# Designing an antibody against a Defence against restriction A domain

A tryptophan on a short strand is the landmark of this site, which also takes in proline-bearing loops and some charged residues. The target is the Defence against restriction A C-terminal domain-containing protein from Eubacteriales, and the binder is an antibody Fv. Nothing here is measured: both the structures and the binding outcomes are computed.

Target sequence: MGFEDMRYYSTQRPITPGSFPKPEGNTIEQIVNFPAKTYVDEIWKQAWGYIDYEKPLSEKDASDYELTQGGAYH

Starting Fv: VH: QVQLQQSGPEVVKPGASVKMSCKASGYTVDNIFIHWVRQKPGQGLDWIGYILLNHDLTDYDEKFKGKATLTSDTSTSTAYMELSSLRSEDTAVYYCARSAQIEELNTIIDYWGQGTLVTVSS VL: DIVMTQSPDSLAVSLGERVTMNCKSSQSLLIRGSKKSFLAWYQQKPGQSPKLLIYWASTRASGVPDRFSGSGSGTDFTLTISSVQAEDVAVYYCQQLYLGYTFGGGTKLEIK

Backbone model:
Amino acid sequence: MGFEDMRYYSTQRPITPGSFPKPEGNTIEQIVNFPAKTYVDEIWKQAWGYIDYEKPLSEKDASDYELTQGGAYH
Amino acid sequence: QVQLQQSGPEVVKPGASVKMSCKASGYTVDNIFIHWVRQKPGQGLDWIGYILLNHDLTDYDEKFKGKATLTSDTSTSTAYMELSSLRSEDTAVYYCARSAQIEELNTIIDYWGQGTLVTVSS
Amino acid sequence: DIVMTQSPDSLAVSLGERVTMNCKSSQSLLIRGSKKSFLAWYQQKPGQSPKLLIYWASTRASGVPDRFSGSGSGTDFTLTISSVQAEDVAVYYCQQLYLGYTFGGGTKLEIK
């Protein structure tokens, strides 16, 4: 049970309504914006915040919305 | 005390552009979203877009892309909206409003300016 | 695209009456882990700017009188004024804050 594998970081902008995909059959579990753009060790990038989904996004959806999966570098 | 002061009313002819301002003051956080909302006479509220002050990050409702352009001046904490190619149906009050970044979701619009009336008449 | 539908379009009540108005979204506004529905209510008095009343469906904004309450989750939401006062004459708007910033069409409250 690794929520980090279903956690997606927004690297280009704060997470706002409409800035993230909602694929059919998936559910958003949590949205967190950081107080400031913050370096995130597990993705080796700065991010504005993250979204937790019930299921992983497709690589296309993640790429199209400039989201970086939290477990990508393990 | 948070305040949003908008520029005065504008009367313009069809085809013209107008640029209005929204000066934010009295806040203590660095990341402020300035939203813009249109209200045509006797009608409801239409969200136009936002700009994140200090970062010039923007987002627009699809129907206002190409119509509205949002910019800001960080040194004066002022957001601007330019509306282009104005037509009579663009006559409306245009509000700015703010939301502040919070831990969960920075979408709550908690303060509104007084509105700027734009009248487009031939 | 989320469609927000408010009902009724208008209503007129006597001072002190309980008022209920409805807002329905075409999609769920619930973020499951946080258990928050991303819906806000605004009051716009004649000649004034909108003012925030309720956010997350049921949380009153600072300075809003206790007679205002919000309820509902997911797709069906209600704003209630427990005892209407003269100063409550306004148009009330709901807004979704989940996949955009869509407002409902508004409900106009009048005193008869």
């Amino acid at each position: 049970m690794g929520f980090e594998d279903m956690r997606y970081y927004s690297t280009q902008r704060p997470i706002t309504p409409g800035s993230f995909p909602k694929p059919e059959g998936n559910t958003i579990e949590q949205i967190v914006n950081f107080p400031a753009k913050t370096y995130v060790d597990e993705i080796w990038k700065q991010a504005w915040g993250y979204i937790d989904y019930e299921k992983p996004l497709s690589e296309k959806d993640a790429s199209d919305y400039e989201l970086t999966q939290g477990g990508a570098y393990h | 005390q948070v305040q949003l002061q908008q520029s005065g009313p504008e009367v313009v002819k069809p085809g013209a552009s107008v640029k209005m301002s929204c000066k934010a003051s009295g806040y203590t956080v660095d990341n402020i979203f300035i939203h813009w909302v249109r209200q045509k006479p006797g009608q409801g509220l239409d969200w136009i877009g936002y700009i994140l002050l200090n970062h010039d990050l923007t987002d627009y409702d699809e129907k206002f892309k190409g119509k509205a352009t949002l910019t800001s001046d960080t040194s004066t904490s002022t957001a601007y909206m330019e509306l282009s190619s104005l037509r009579s149906e663009d006559t409306a009050v245009y509000y700015c409003a703010r939301s502040a970044q919070i831990e969960e979701l920075n979408t709550i619009i908690d303060y509104w300016g007084q509105g700027t009336l734009v009248t487009v008449s031939s | 695209d989320i469609v927000m539908t408010q009902s009724p379009d208008s209503l007129a009540v006597s001072l002190g009456e309980r008022v209920t108005m409805n807002c329905k979204s075409s999609q769920s506004l619930l973020i499951r882990g946080s258990k928050k529905s991303f819906l806000a209510w605004y009051q716009q008095k004649p000649g004034q700017s909108p003012k925030l009343l309720i956010y997350w469906a049921s949380t009153r904004a600072s300075g809003v009188p206790d007679r205002f309450s919000g309820s509902g989750s997911g797709t069906d939401f209600t704003l209630t004024i427990s005892s209407v006062q003269a100063e409550d004459v306004a148009v009330y708007y709901c807004q979704q804050l989940y996949l955009g910033y869509t407002f409902g069409g508004g409900t106009k409250l009048e005193i008869k």

Numbering runs sequentially along each chain. Binder residues are marked VH or VL, and all others belong to the target. Each variant is built on and compared with the template, the best design so far.

## CDR-H3 and CDR-L3

Isoleucine in place of VH Leu105, with lysine in place of VL Gly100: keep, cut or indifferent?

Result: Cut; predicted binding is far worse. In the template, VH Leu105 rests on target Ile31, and VL Gly100 grazes Pro17 and Gly18. The variant cannot be placed reliably. A lysine may crowd the space glycine leaves, but either substitution could be responsible.

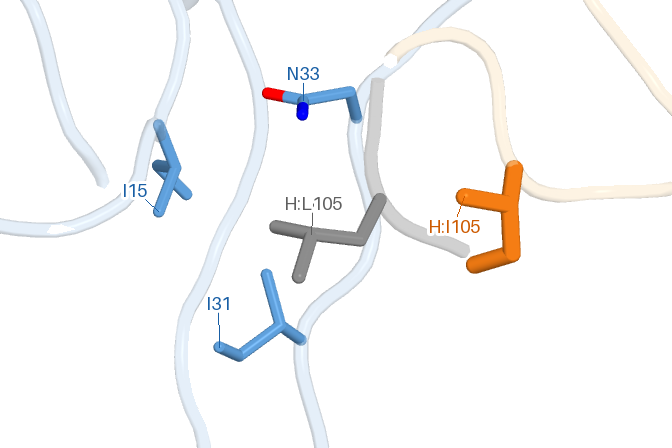
Isoleucine in place of VH Leu105, overlaid on the template pose near target Ile15, Ile31 and Asn33, with the old side chain gray, the new one orange and the target blue. Each close-up shows one of several predicted models, with close polar atoms joined by dashes; only those that persist from model to model count as bonds in the text.

Do threonines in place of VH Glu104 and VL Leu99 hurt or help?

Result: Neither; predicted binding is about level. VH Thr104 settles against Val32, which the glutamate only brushed. VL Thr99 keeps the leucine's contact with Lys22 but loses Phe20, and VL Ile31 leaves target Ile31. Gains and losses may cancel, and the template stays.

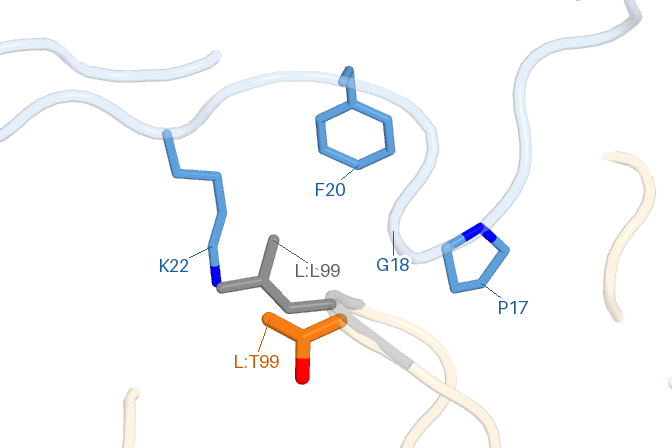
Threonine in place of VL Leu99, with target Pro17, Gly18, Phe20 and Lys22.

## Around Trp48

With tyrosine in place of VH Asn31 and phenylalanine in place of VH Leu52, does binding go down?

Result: No, it is predicted to go up. In CDR-H1, VH residue 31 trades a hydrogen bond to the Pro35 backbone for contact with Pro35, Ala36 and Trp48. In CDR-H2, VH Phe52 meets Pro14 and Trp48, as leucine did. Aromatic rings plausibly suit this ring-rich surface, though neither can take sole credit. Both enter the template.

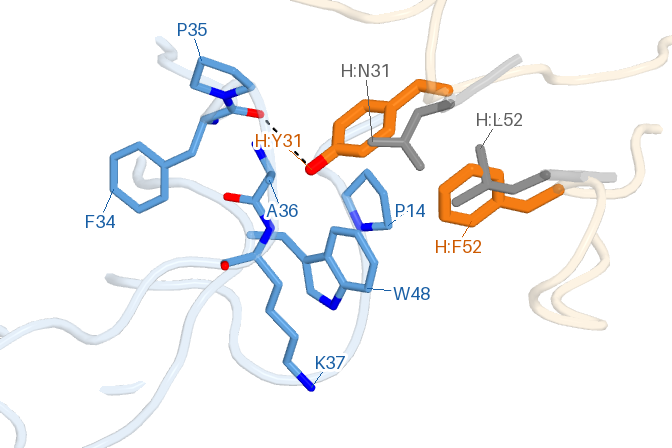
Tyrosine in place of VH Asn31 and phenylalanine in place of VH Leu52, with target Pro14, Pro35, Ala36 and Trp48.

## CDR-L1 and the acidic edge

How does histidine in place of VH Asp30, with glutamine in place of VL Arg32, rate for affinity?

Result: Most likely strongly negative, by prediction. VL Arg32 lies against Thr27, pairs backbones with Ile28 and forms salt bridges with Glu29 and Glu54. Neutral glutamine only skims this edge. VH residue 30, in CDR-H1, has no lasting target contact in either form, so the arginine's loss is the likelier cause.

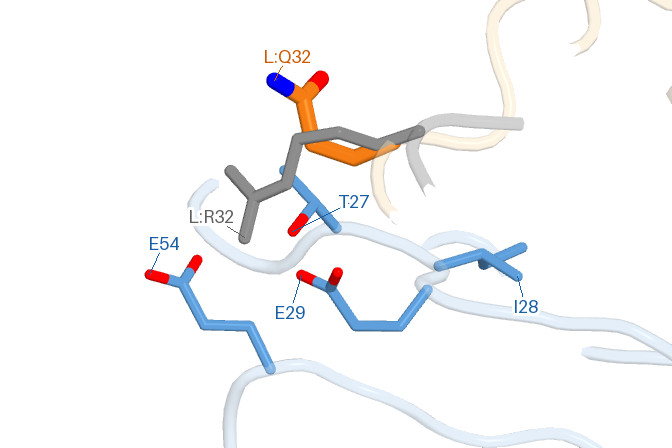
Glutamine in place of VL Arg32, with target Thr27, Ile28, Glu29 and Glu54.

Are proline in place of VH Leu57 and isoleucine in place of VL Arg32 tolerated?

Result: No, predicted affinity falls sharply. The template has VH Leu57 against Arg13 and VL Arg32 at the glutamates, while the variant yields no dependable pose. Isoleucine cannot form salt bridges and proline may distort CDR-H2, but their effects cannot be separated.

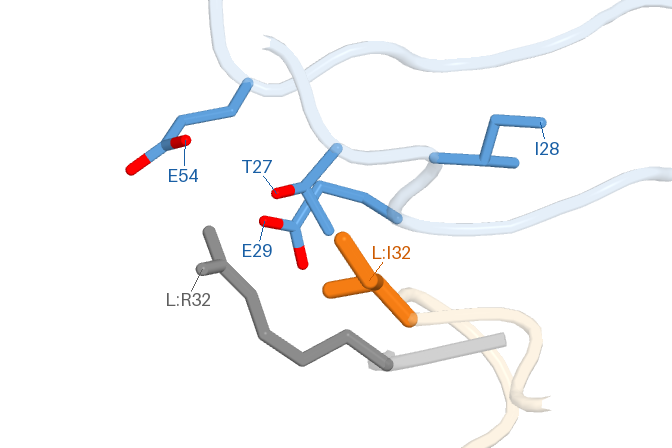
Isoleucine in place of VL Arg32, overlaid on the template pose with target Thr27, Ile28, Glu29 and Glu54.

What is the call on lysine in place of VL Arg32 alone?

Result: Cut; modelled binding worsens. Lysine keeps the charge yet loses the salt bridges and backbone bond, only grazing Ile28 and Glu29. VH Tyr31 also leaves Pro35. Charge alone seems insufficient, and arginine's longer reach and broad guanidinium group probably matter.

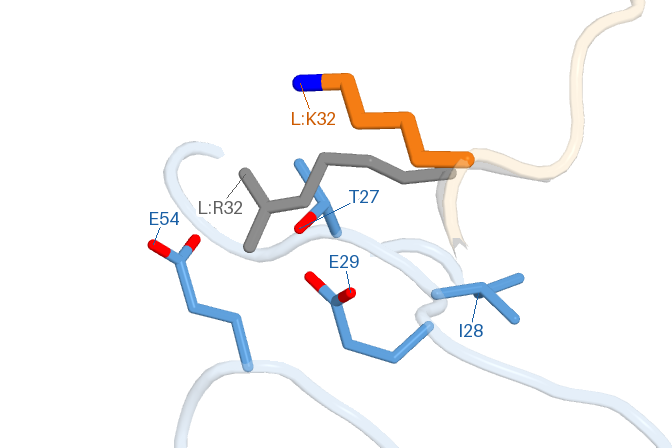
Lysine in place of VL Arg32, with target Thr27, Ile28, Glu29 and Glu54.

## The VH loops

Does asparagine in place of VH Tyr31, with leucine in place of VH Gln101, hurt or help?

Result: It helps greatly, according to the prediction. VH Asn31 regains its bond to the Pro35 backbone and touches Trp48. In CDR-H3, the glutamine only brushed Phe34, whereas VH Leu101 nestles among Pro14, Asn33, Pro35 and Trp48. VL Tyr98 gains Phe20, and VL Leu99 loses Lys22. Filling a largely nonpolar hollow is a plausible explanation, though leucine is not tested alone. This becomes the template, with VH Phe52 retained.

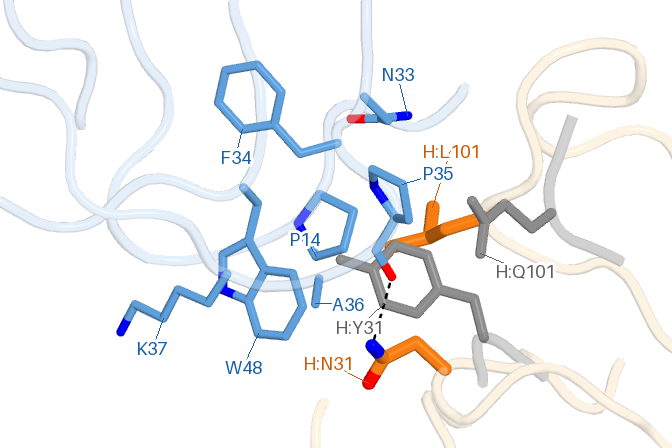
Leucine in place of VH Gln101 and asparagine in place of VH Tyr31, with target Pro14, Asn33, Pro35 and Trp48.

Does binding drop with tyrosine in place of VH Phe33 and phenylalanine in place of VH Tyr50?

Result: Yes, the predicted drop is large. In the template, VH Phe33 of CDR-H1 covers Pro14 and Thr16, while VH Tyr50 of CDR-H2 touches and hydrogen-bonds to Thr16. No trustworthy complex emerges for the variant. Moving the hydroxyl between rings removes that bond's partner and may also crowd Thr16.

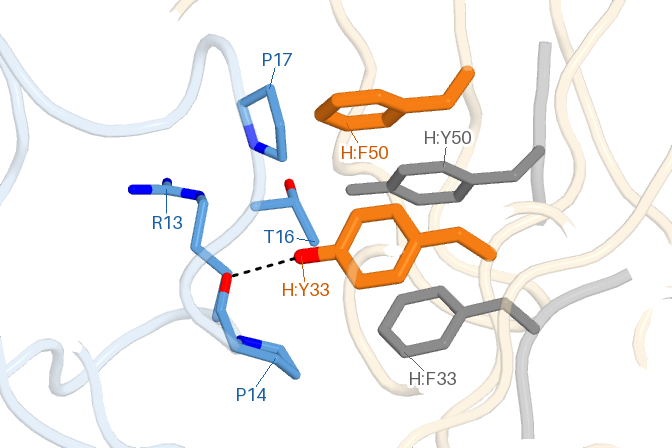
Tyrosine in place of VH Phe33 and phenylalanine in place of VH Tyr50, with target Arg13, Pro14, Thr16 and Pro17.

Is proline in place of VH Asn106 positive, negative or null for affinity?

Result: Most likely positive in the model. The asparagine's hydrogen bond to Asn33 gives way to proline resting on Thr16. VH Glu103 now pairs backbones with Asn33, VH Leu105 reaches Ile15, and the VH Thr58 backbone bonds to Arg13. In exchange, VH Asn31 loses Trp48, VH Leu101 loses Pro35, and VL Gly33 loses a backbone bond to Glu29. Proline may hold CDR-H3 in a better-fitting shape, and it joins the template.

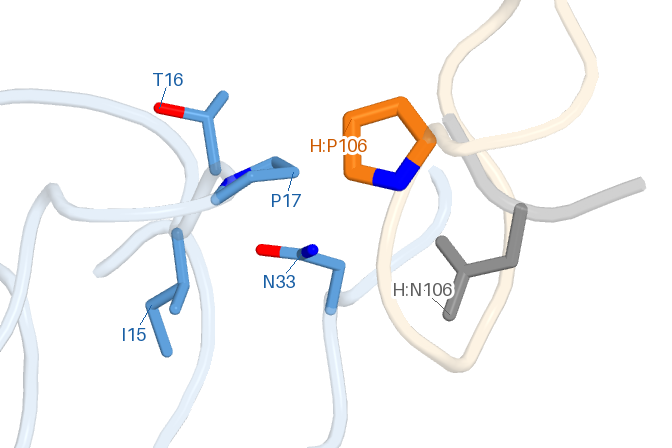
Proline in place of VH Asn106, with the old binder overlaid on the new pose near target Ile15, Thr16, Pro17 and Asn33.

Is affinity preserved with arginine in place of VH His55 and tyrosine in place of VH Glu104?

Result: No, the computed loss is large. VH Arg55, in CDR-H2, touches Trp48 as histidine did. VH Tyr104 loses the glutamate's backbone bond to Asn33 and finds no stable contact. The bulky ring may unsettle CDR-H3, though the arginine could contribute too.

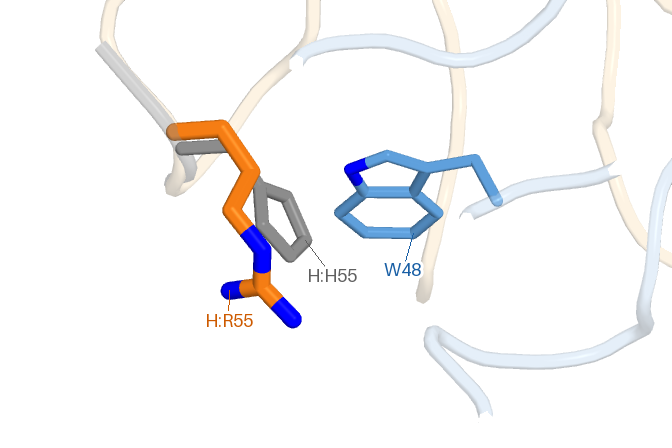
Arginine in place of VH His55, beside target Trp48.

Glutamate in place of VH Leu101, with aspartate in place of VH Pro106: keep or cut?

Result: Cut; binding is expected to be much weaker. VH Leu101 lies against Pro14, Asn33 and Trp48, and VH Pro106 against Thr16, whereas the variant has no reliable placement. Burying carboxylates here is probably costly, as no positive partner is among those contacts.

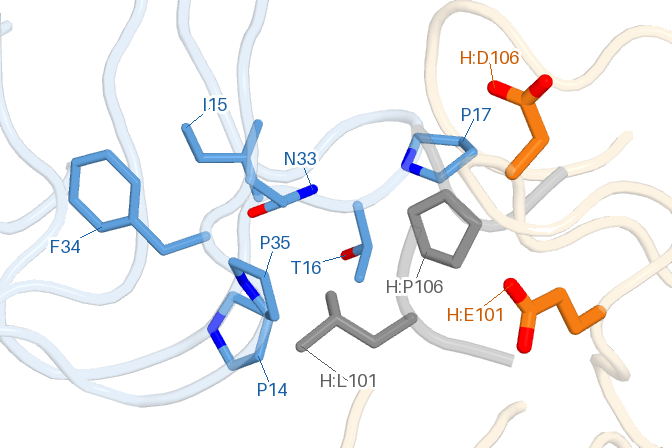
Glutamate in place of VH Leu101 and aspartate in place of VH Pro106, overlaid on the template pose near target Pro14, Thr16, Asn33 and Pro35.

Does lysine in place of VH His55 help or hurt?

Result: It hurts predicted binding. Histidine leans on Trp48, but lysine makes no persistent target contact, although VH Pro106 gains Pro17. A compact ring may suit the tryptophan better than a long, flexible cation does.

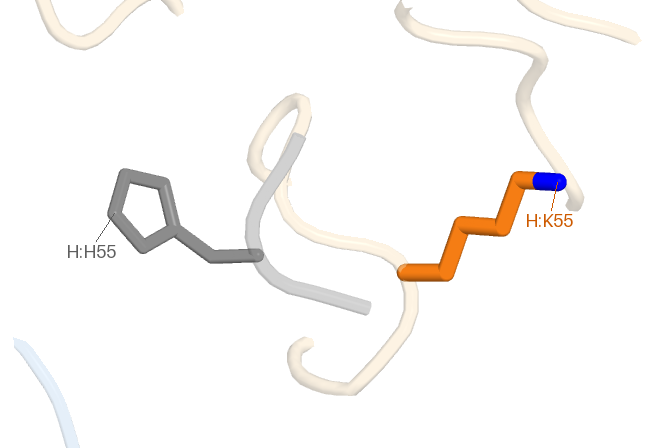
Lysine in place of VH His55, with the old binder overlaid on the new pose and no target residue near enough to draw.

After glutamate goes in place of VH Leu105, does binding decline?

Result: Yes, the prediction is for weaker binding. Leucine spans Ile15, Thr16, Pro17 and target Ile31, while glutamate merely brushes Asn33. VH Glu103, VH Pro106 and VL Ile31 also lose contacts, although CDR-L1 gains some with Glu29. This mostly nonpolar patch apparently rejects the charge.

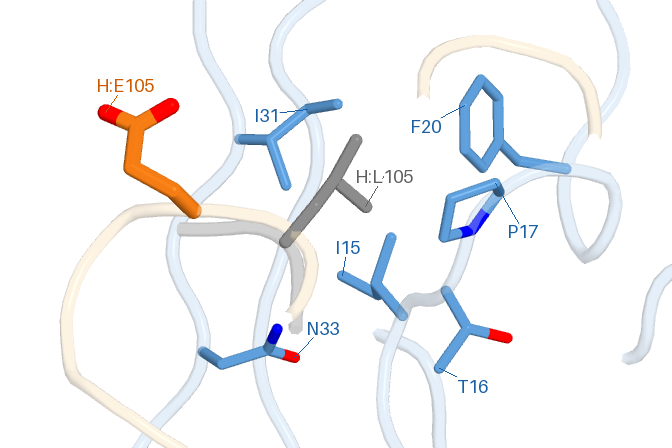
Glutamate in place of VH Leu105, with target Ile15, Thr16, Pro17 and Ile31.

## CDR-L3 and the loop from Pro17 to Lys22

How does aspartate in place of VL Leu99 rate?

Result: Most likely negative for predicted affinity. Aspartate forms a salt bridge with Lys22 but gives up the leucine's contact with Phe20. Other VL residues gain contacts, while VH Thr58 and VH Glu103 lose backbone bonds and VH Leu105 loses Ile15. The earlier threonine variant also lost Phe20 and stayed level, so the charge or the wider rearrangement may be the cost.

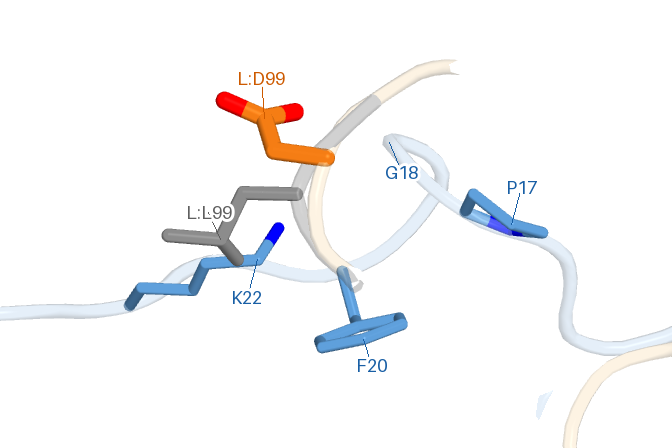
Aspartate in place of VL Leu99, with target Pro17, Gly18, Phe20 and Lys22.

Are arginine in place of VL Gly100 and phenylalanine in place of VL Tyr101 tolerated?

Result: No, modelled affinity drops steeply. VL residue 100 still grazes Pro17 and Gly18, and the neighbouring ring still lies on Pro17, so these contacts do not explain it. Elsewhere, VL Tyr98 loses its backbone bond to Gly18 while gaining Lys22, VH Leu105 loses Thr16, and VL Ile31 loses target Ile31. Replacing glycine may reshape the loop, but the missing hydroxyl could also matter.

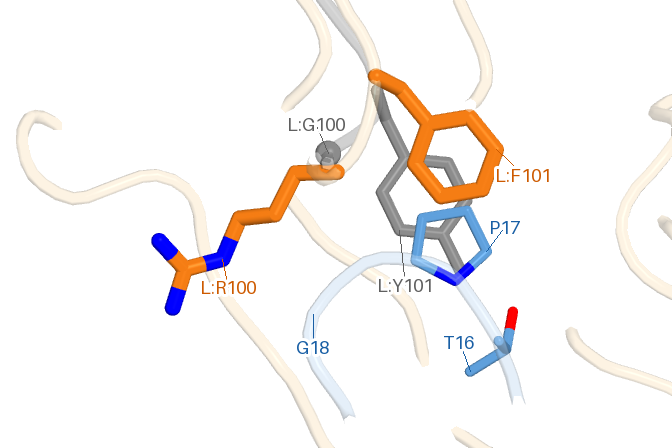
Arginine in place of VL Gly100 and phenylalanine in place of VL Tyr101, with target Thr16, Pro17 and Gly18.

## The overall best design

The best design carries VH Phe52, VH Leu101 and VH Pro106, with VL unchanged. Its interface is modelled with confidence, and it is predicted to bind far better than the starting Fv.

Final Fv: VH: QVQLQQSGPEVVKPGASVKMSCKASGYTVDNIFIHWVRQKPGQGLDWIGYIFLNHDLTDYDEKFKGKATLTSDTSTSTAYMELSSLRSEDTAVYYCARSALIEELPTIIDYWGQGTLVTVSS VL: DIVMTQSPDSLAVSLGERVTMNCKSSQSLLIRGSKKSFLAWYQQKPGQSPKLLIYWASTRASGVPDRFSGSGSGTDFTLTISSVQAEDVAVYYCQQLYLGYTFGGGTKLEIK

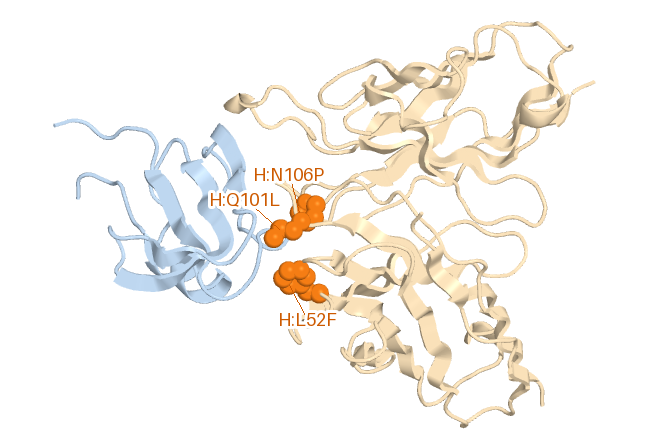
The final complex, with the target pale blue, the binder pale orange and side chains that differ from the start as orange spheres.

## What this target wants from a binder

The predictions favor nonpolar side chains across the centre of the site: VH Phe52 and VH Leu101 against Pro14 and Trp48, VH Leu105 between Ile15, Pro17 and target Ile31, and VH Pro106 on Thr16. At the edges, they favor VH His55 beside Trp48 and VL Arg32 at Glu29 and Glu54, where lysine replaces neither well.

VH Phe33, VH Tyr50, VL Gly100 and VL Tyr101 also look worth keeping, though they are changed only in pairs. The predictions argue against acidic side chains at the nonpolar contacts of CDR-H3, and against giving up VL Leu99 for a salt bridge with Lys22.